Designing a minibinder for a PaaI family thioesterase

The target is a PaaI family thioesterase from Lichenicola.

Target sequence: MPDIGTTPPPAGFVRLPMAGVADFTARNLPLHVRTEDGHLIGGFRVGAEHCNPAGTCHGGMIATFCDILLAFGGMFEGRLETMILPTISLSIDYLAPARPGAWMEARADIIKTTRTMLFAQAVLHTDGAASARVNGVFKVPKPDPSAIDTGAWLRGLLGV

Starting binder sequence: MKIKEIIEEADKMDLEELAELAKELLKYSDNVSKERKKSLSAGISFYDFQKKRNGLEDPEYREFLKEFLRQVLRNFLENLEKRKKK

This is the structural model for those sequences.
Amino acid sequence: MPDIGTTPPPAGFVRLPMAGVADFTARNLPLHVRTEDGHLIGGFRVGAEHCNPAGTCHGGMIATFCDILLAFGGMFEGRLETMILPTISLSIDYLAPARPGAWMEARADIIKTTRTMLFAQAVLHTDGAASARVNGVFKVPKPDPSAIDTGAWLRGLLGV
Amino acid sequence: MKIKEIIEEADKMDLEELAELAKELLKYSDNVSKERKKSLSAGISFYDFQKKRNGLEDPEYREFLKEFLRQVLRNFLENLEKRKKK
Repeated sequence: MPDIGTTPPPAGFVRLPMAGVADFTARNLPLHVRTEDGHLIGGFRVGAEHCNPAGTCHGGMIATFCDILLAFGGMFEGRLETMILPTISLSIDYLAPARPGAWMEARADIIKTTRTMLFAQAVLHTDGAASARVNGVFKVPKPDPSAIDTGAWLRGLLGV
Repeated sequence: MKIKEIIEEADKMDLEELAELAKELLKYSDNVSKERKKSLSAGISFYDFQKKRNGLEDPEYREFLKEFLRQVLRNFLENLEKRKKK
């Protein structure tokens, strides 16, 4: 099994220090981000620990990536003054398997934000080929100026 | 001290020193946009949350937080330098 920790992410990606903000995420998703044209792009390298016994990335792991990517994308673009966006729904079509060592990435496309709801989508690419598509609906919480503002620190990290 | 020198010093700082530098820059940076102040403040809040919730004893996690704060600070300081040229 190749050591996936030695393969760098594609150019422009920054590793997120996710521990403590989302303990599940920090333990399971080595999330990297970049920005392009004002949109958030997220990615991670598939590890053996993400895979089912058949050696392909678990659909639930892909769903975890989608959930976090779309929420972070919404907070990155929307100035929502919240630490999290609670998920209402995710709908995922799995188009191709992903194997250990593959790079999976997607651009979060924010379709609509209302006072209480955020609608987003993405097409996931694994090593450049379309591998899944997702639509997500999220609750937009009441803004809380005292909360950790995830969008704000993502923008600070990415210099935008 | 020039902004470039501050960035170089930040690369040598321990995590607690980086957090203090960020707080001082937030306090005394009058010529930055509200968005940049908000981004730096959010980074500081993230650090304070991690410190309170998880402690800072894990060396690998300390390194992640140091790199996070360095990147946020670098971007903040480089933006500040651009505004001074205008």

Every structure and binding outcome described here comes from computational prediction, and none has been measured.

Q: Trial 1 mutates S to A at position 39, in the binder's third helix, where the serine hydrogen-bonds to the backbone of target A152. What happens when its hydroxyl is removed?

A: The variant is predicted to bind worse, and it cannot be placed on the target with confidence. Alanine's side chain cannot form a hydrogen bond, so the serine may be helping to hold this particular design in position. The starting sequence remains the working design.

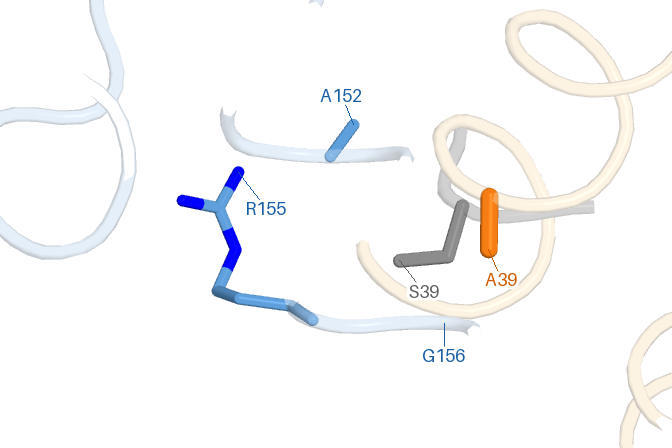
S to A at position 39 beside target A152, R155 and G156, with the old side chain in gray, the new one in orange and the target's residues in blue. Here and below, any dashes link polar atoms that lie close in one sampled model; the text goes by what most predictions agree on, which may be fewer bonds.

Q: Trial 2 mutates E to Q at position 35, also in the third helix. The glutamate forms salt bridges with target R79 and R155. How does a neutral side chain of similar shape fare?

A: Predicted binding is about the same, and the mutation is not kept. Q35 hydrogen-bonds to target R79 and lies against it. Elsewhere, binder R53 gains a hydrogen bond to the backbone of target A22, while binder V72 loses contact with target L157. The negative charge seems to contribute little overall.

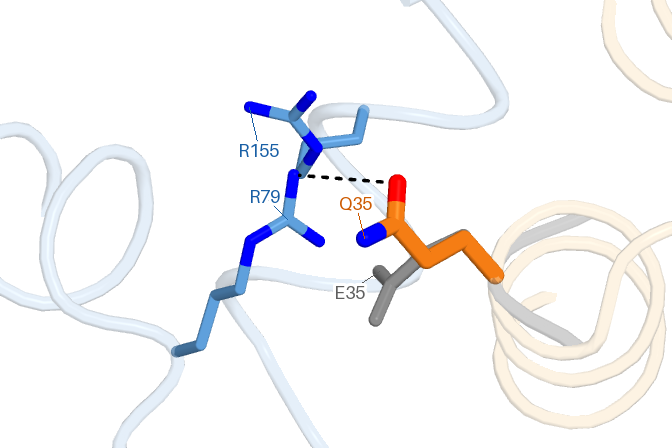
E to Q at position 35, shown with target R79 and R155.

Q: Trial 3 mutates S to G at position 29, in a binder loop that has no consistent contact with the target there. Does this position matter?

A: The variant is expected to be a weaker binder, and its placement on the target is uncertain. Direct contacts do not explain this. Glycine allows the backbone more freedom, which might loosen the loop that leads into the third helix. The working design keeps S29.

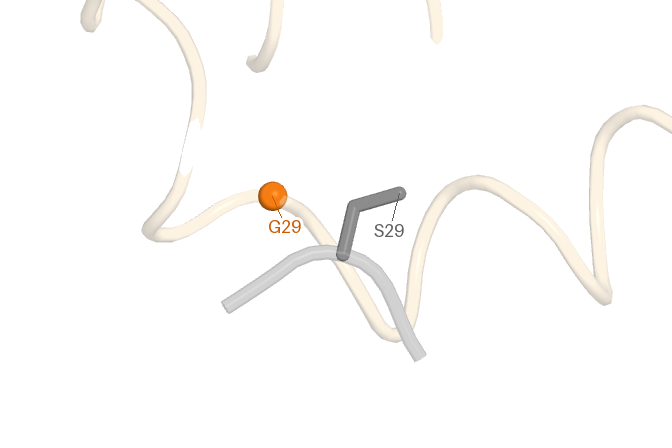
S to G at position 29, with the variant overlaid on the earlier design's pose and no target residue near enough to draw.

Q: Trial 4 mutates S to K at position 45, in the third helix. The serine only grazes target I148. What does a long, positively charged side chain do here?

A: It is expected to enhance affinity, and this variant becomes the working design. K45 lies against target I148 and hydrogen-bonds to the backbone of P145 and A147. Lysine probably suits this target loop because its flexible carbon chain can cover a nonpolar side chain while its amino group reaches backbone carbonyls. Binder S39 also gains a hydrogen bond to the backbone of target G156. In exchange, binder R36 stops resting against target V160, binder K38 loses its salt bridge with target D149, and binder V72 leaves target L157.

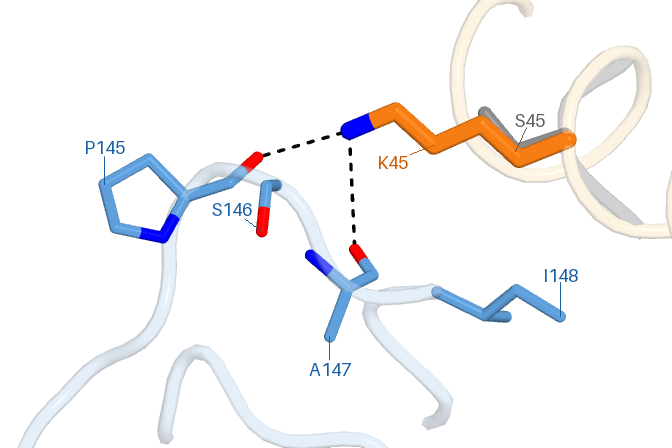
S to K at position 45, shown with target P145, S146, A147 and I148.

Q: Trial 5 mutates K to Y at position 45, where the lysine touches target I148 and bonds to the backbone of P145 and A147. How does an aromatic ring compare?

A: The variant comes out far behind in the prediction, with no reliable binding arrangement. Since both serine and lysine are accommodated here, a plausible reason is that tyrosine's broad, rigid ring does not fit beside the target loop. K45 stays.

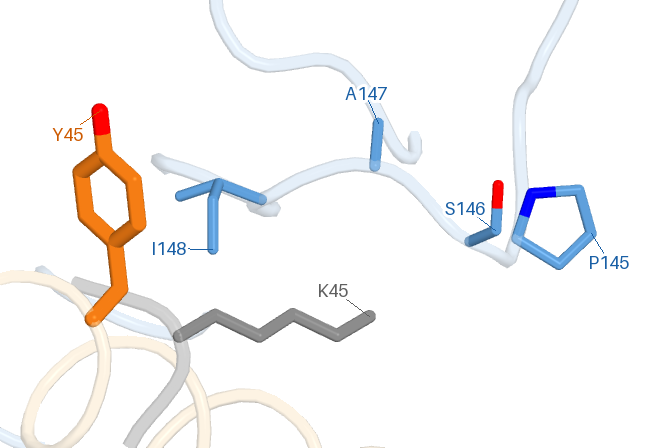
K to Y at position 45, next to target residues P145 through I148.

Q: Trial 6 mutates G to A at position 55, in the loop between the binder's third and fourth helices. The glycine has no lasting contact with the target. What is the effect of adding a methyl group?

A: This variant is predicted to bind better, so A55 joins K45 in the working design. The alanine just brushes target G20 and V21. Binder F49 gains contact with target M83, and binder R53 loses a salt bridge with target D23. With so little direct contact, the benefit may come from a less flexible loop that positions the neighboring helices more favorably.

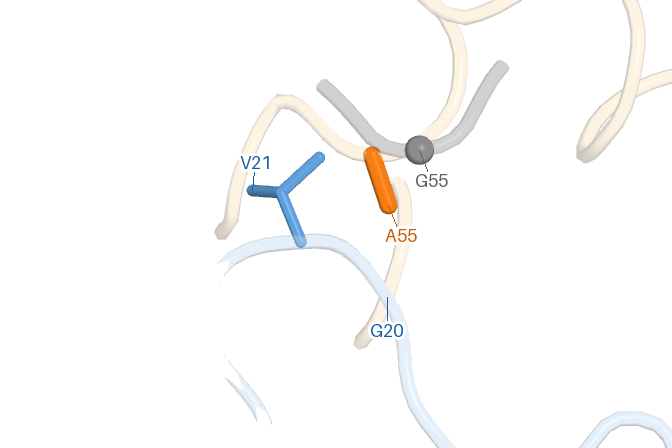
G to A at position 55, shown with target G20 and V21.

Q: Trial 7 mutates G to A at position 43, within the third helix, where the glycine is in faint contact with target W153. How does the same substitution play out in a helix?

A: The prediction puts it ahead, and A43 is carried forward. Contact between this position and target W153 remains faint, though binder V72 regains its contact with target L157. Alanine favors helical structure much more than glycine does, so the likely gain is a steadier helix beneath the side chains that meet the target.

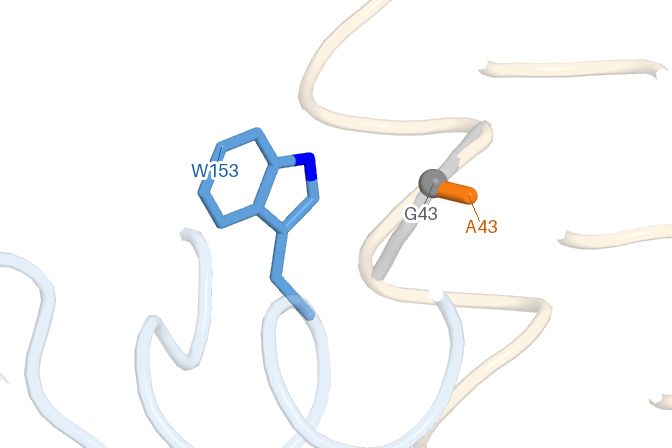
G to A at position 43, shown with target W153.

Q: Trial 8 mutates E to A at position 35. In the working design, the glutamate lies against target R79 and forms a salt bridge with it. What follows from trimming it to a methyl group?

A: Expected affinity is essentially unchanged, and E35 is retained. A35 has no persistent contact with the target, and binder Y61 loses contact with target M18. Together with the glutamine variant, this suggests that the salt bridge is dispensable, perhaps because water competes well for these charged groups.

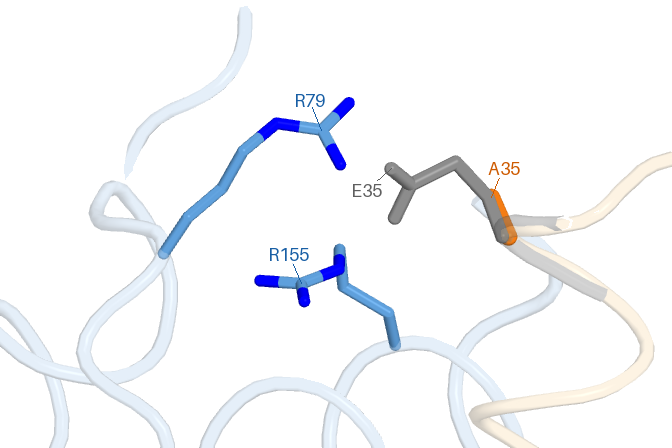
E to A at position 35, shown with target R79 and R155.

Q: Trial 9 mutates V to L at position 72, in the fourth helix, where the valine rests against target L157. What does a longer nonpolar side chain do?

A: It is expected to reduce affinity, so the working design keeps valine. L72 meets target G156 instead of L157. Binder A42 gains contact with target D149, while binder K45 loses its hydrogen bond to the backbone of target A147. Leucine branches farther from the backbone than valine, and that shape may fit less well against the end of the target helix.

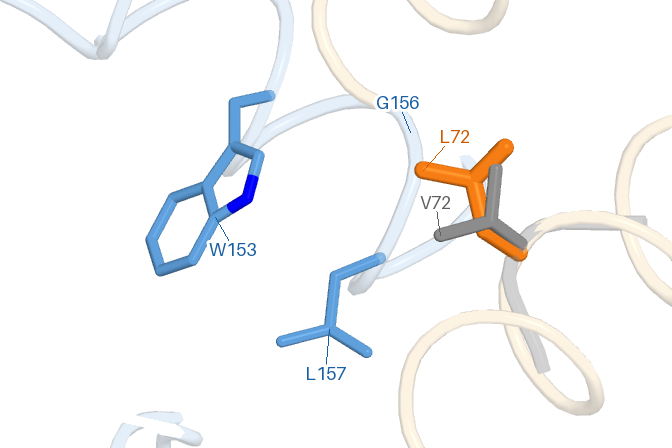
V to L at position 72, shown with target W153, G156 and L157.

Q: Trial 10 mutates F to V at position 68, in the fourth helix. The phenylalanine contacts target P17, W153 and L157. How does a smaller nonpolar residue fare on this patch?

A: A weaker binder is predicted, and F68 stays. V68 still reaches the same target residues, but it probably fills the space between them less completely than a ring does. Binder Y61 and N75 also lose their hydrogen bonds to the backbone of target P17 and L157, respectively, although binder E35 gains contact with target R155. Touching the same neighbors need not mean fitting them equally well.

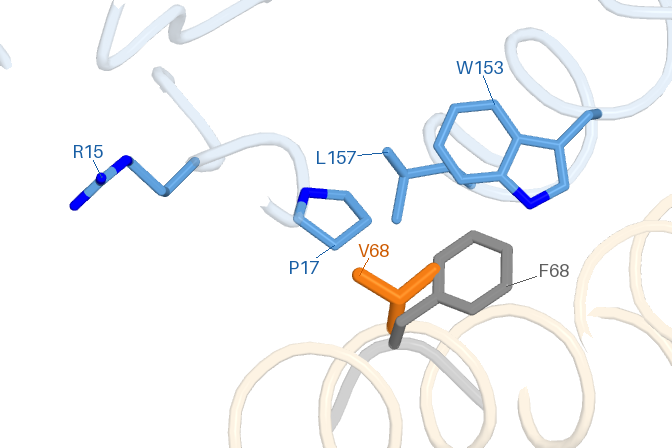
F to V at position 68, shown with target R15, P17, W153 and L157.

Q: Trial 11 mutates Q to M at position 71, in the fourth helix, where the glutamine leans on target L157. What happens when a polar side chain becomes nonpolar?

A: The two designs come out about level in the prediction, and Q71 is kept. M71 preserves the contact with target L157 and also reaches V14. Methionine is a reasonable chemical match for both, but the added contact may be too peripheral to matter.

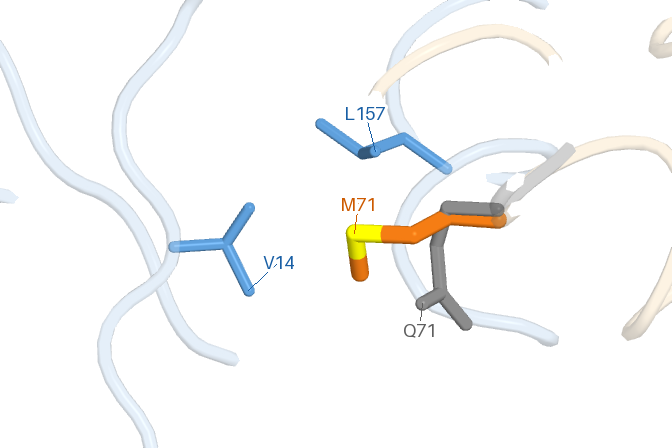
Q to M at position 71, shown with target V14 and L157.

Q: Trial 12 mutates F to I at position 64, in the fourth helix. The phenylalanine lies along target R15, L16 and P17. How does a compact, branched side chain compare with the ring?

A: The variant is expected to be a stronger binder and becomes the working design. I64 touches target R15 and P17 but no longer L16. Binder A42 gains contact with target D149, while binder K45 loses both its contact with target I148 and its hydrogen bonds to the backbone of P145 and A147. These contacts do not readily explain the gain. Isoleucine may let the helix settle more comfortably against the target loop.

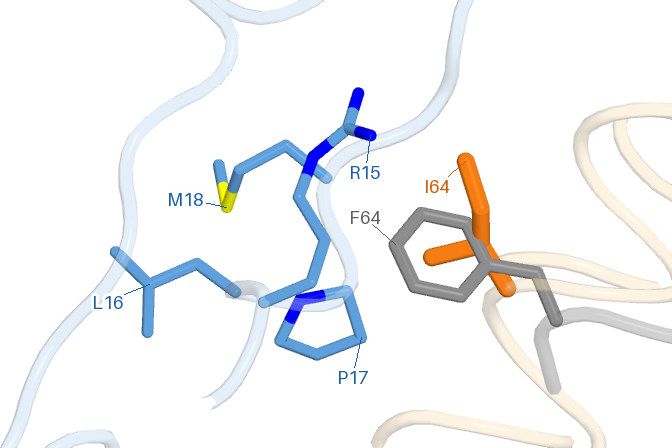
F to I at position 64, shown with target R15, L16, P17 and M18.

Q: Trial 13 mutates S to A at position 39 again, now in a design carrying A43, K45, A55 and I64. The serine still hydrogen-bonds to the backbone of target A152. What is the result in this setting?

A: This time predicted binding hardly changes, and S39 stays in the working design. A39 loses the hydrogen bond and makes only light contact with target A152, W153 and G156. The accumulated mutations may hold the binder well enough that it no longer depends on this bond, though no single one can be credited. A mutation's effect can depend on the sequence around it.

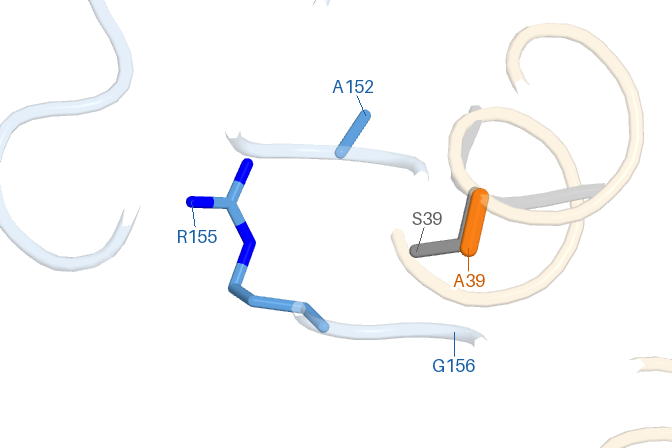
S to A at position 39, shown with target A152, R155 and G156.

Q: Trial 14 mutates V to I at position 72, where the valine contacts target L157. What does isoleucine's extra carbon do?

A: The variant is predicted to bind about as well as the working design and is not adopted. I72 keeps the contact with target L157 and extends to W153 and G156. Binder E35 gains a salt bridge with target R155, and binder S39 gains a hydrogen bond to the backbone of target G156. Isoleucine, like valine, branches close to the backbone, which may explain why it is tolerated where leucine was not, although leucine was tried before I64 was introduced.

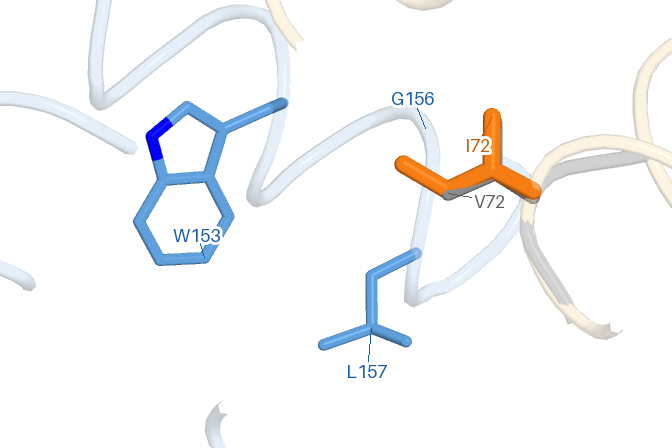
V to I at position 72, shown with target W153, G156 and L157.

Q: Trial 15 mutates F to Y at position 49, in the third helix, where the phenylalanine sits against target M83 and I148. What does a hydroxyl on the ring change?

A: Little changes in predicted affinity, so F49 remains. Y49 keeps the same partners. Elsewhere, binder Q50 gains contact with target A19, and binder Y61 hydrogen-bonds to the backbone of target M18. The ring shared by both residues probably does the useful work here.

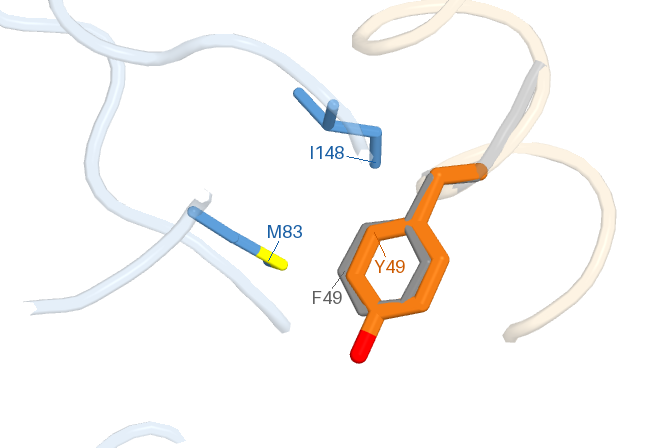
F to Y at position 49, shown with target M83 and I148.

The best design overall is the one from trial 12. It carries G to A at position 43, S to K at position 45, G to A at position 55 and F to I at position 64. It is predicted to bind far better than the starting design, and its interface is modelled with confidence.

Final binder sequence: MKIKEIIEEADKMDLEELAELAKELLKYSDNVSKERKKSLSAAIKFYDFQKKRNALEDPEYREILKEFLRQVLRNFLENLEKRKKK

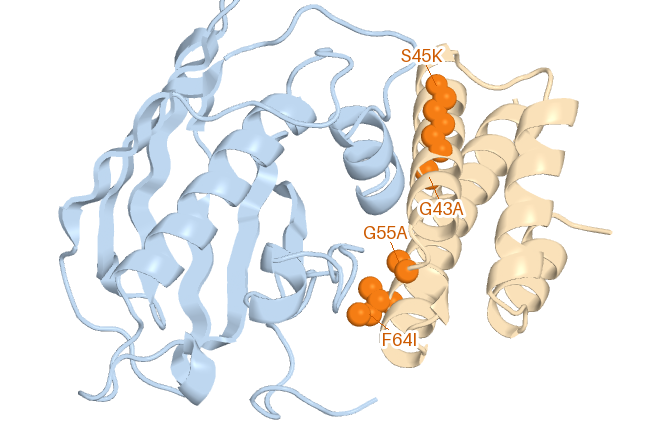
The whole final complex, with the target in pale blue, the binder in pale orange and the side chains that differ from the start as orange spheres.

The predictions favor a binder whose third and fourth helices cover a largely nonpolar target surface made of P17, M83, I148, W153 and L157. Binder F46 and F68 both meet target P17 and W153, binder A42 sits against target D149, A152 and W153, and binder F49 covers target M83 and I148. Position 68 does better with phenylalanine than with valine, position 64 prefers isoleucine to phenylalanine, and position 49 accepts phenylalanine or tyrosine. Beside target L157, valine or isoleucine suits position 72, and glutamine or methionine suits position 71.

Binder R36, S39, Y61 and N75 add hydrogen bonds to the target backbone. Of these, only S39 was mutated, and it matters in the starting design but little in the final one. Like the untested A42 and F46, the others are supported by their modelled contacts alone. The salt bridge from binder E35 appears optional. Lysine was the favored residue at position 45 when tested, although its contacts do not persist in the final model.

The predictions also favor alanine over glycine at positions 43 and 55, probably because it steadies the binder itself. They argue against glycine at position 29, tyrosine at position 45, valine at position 68 and leucine at position 72.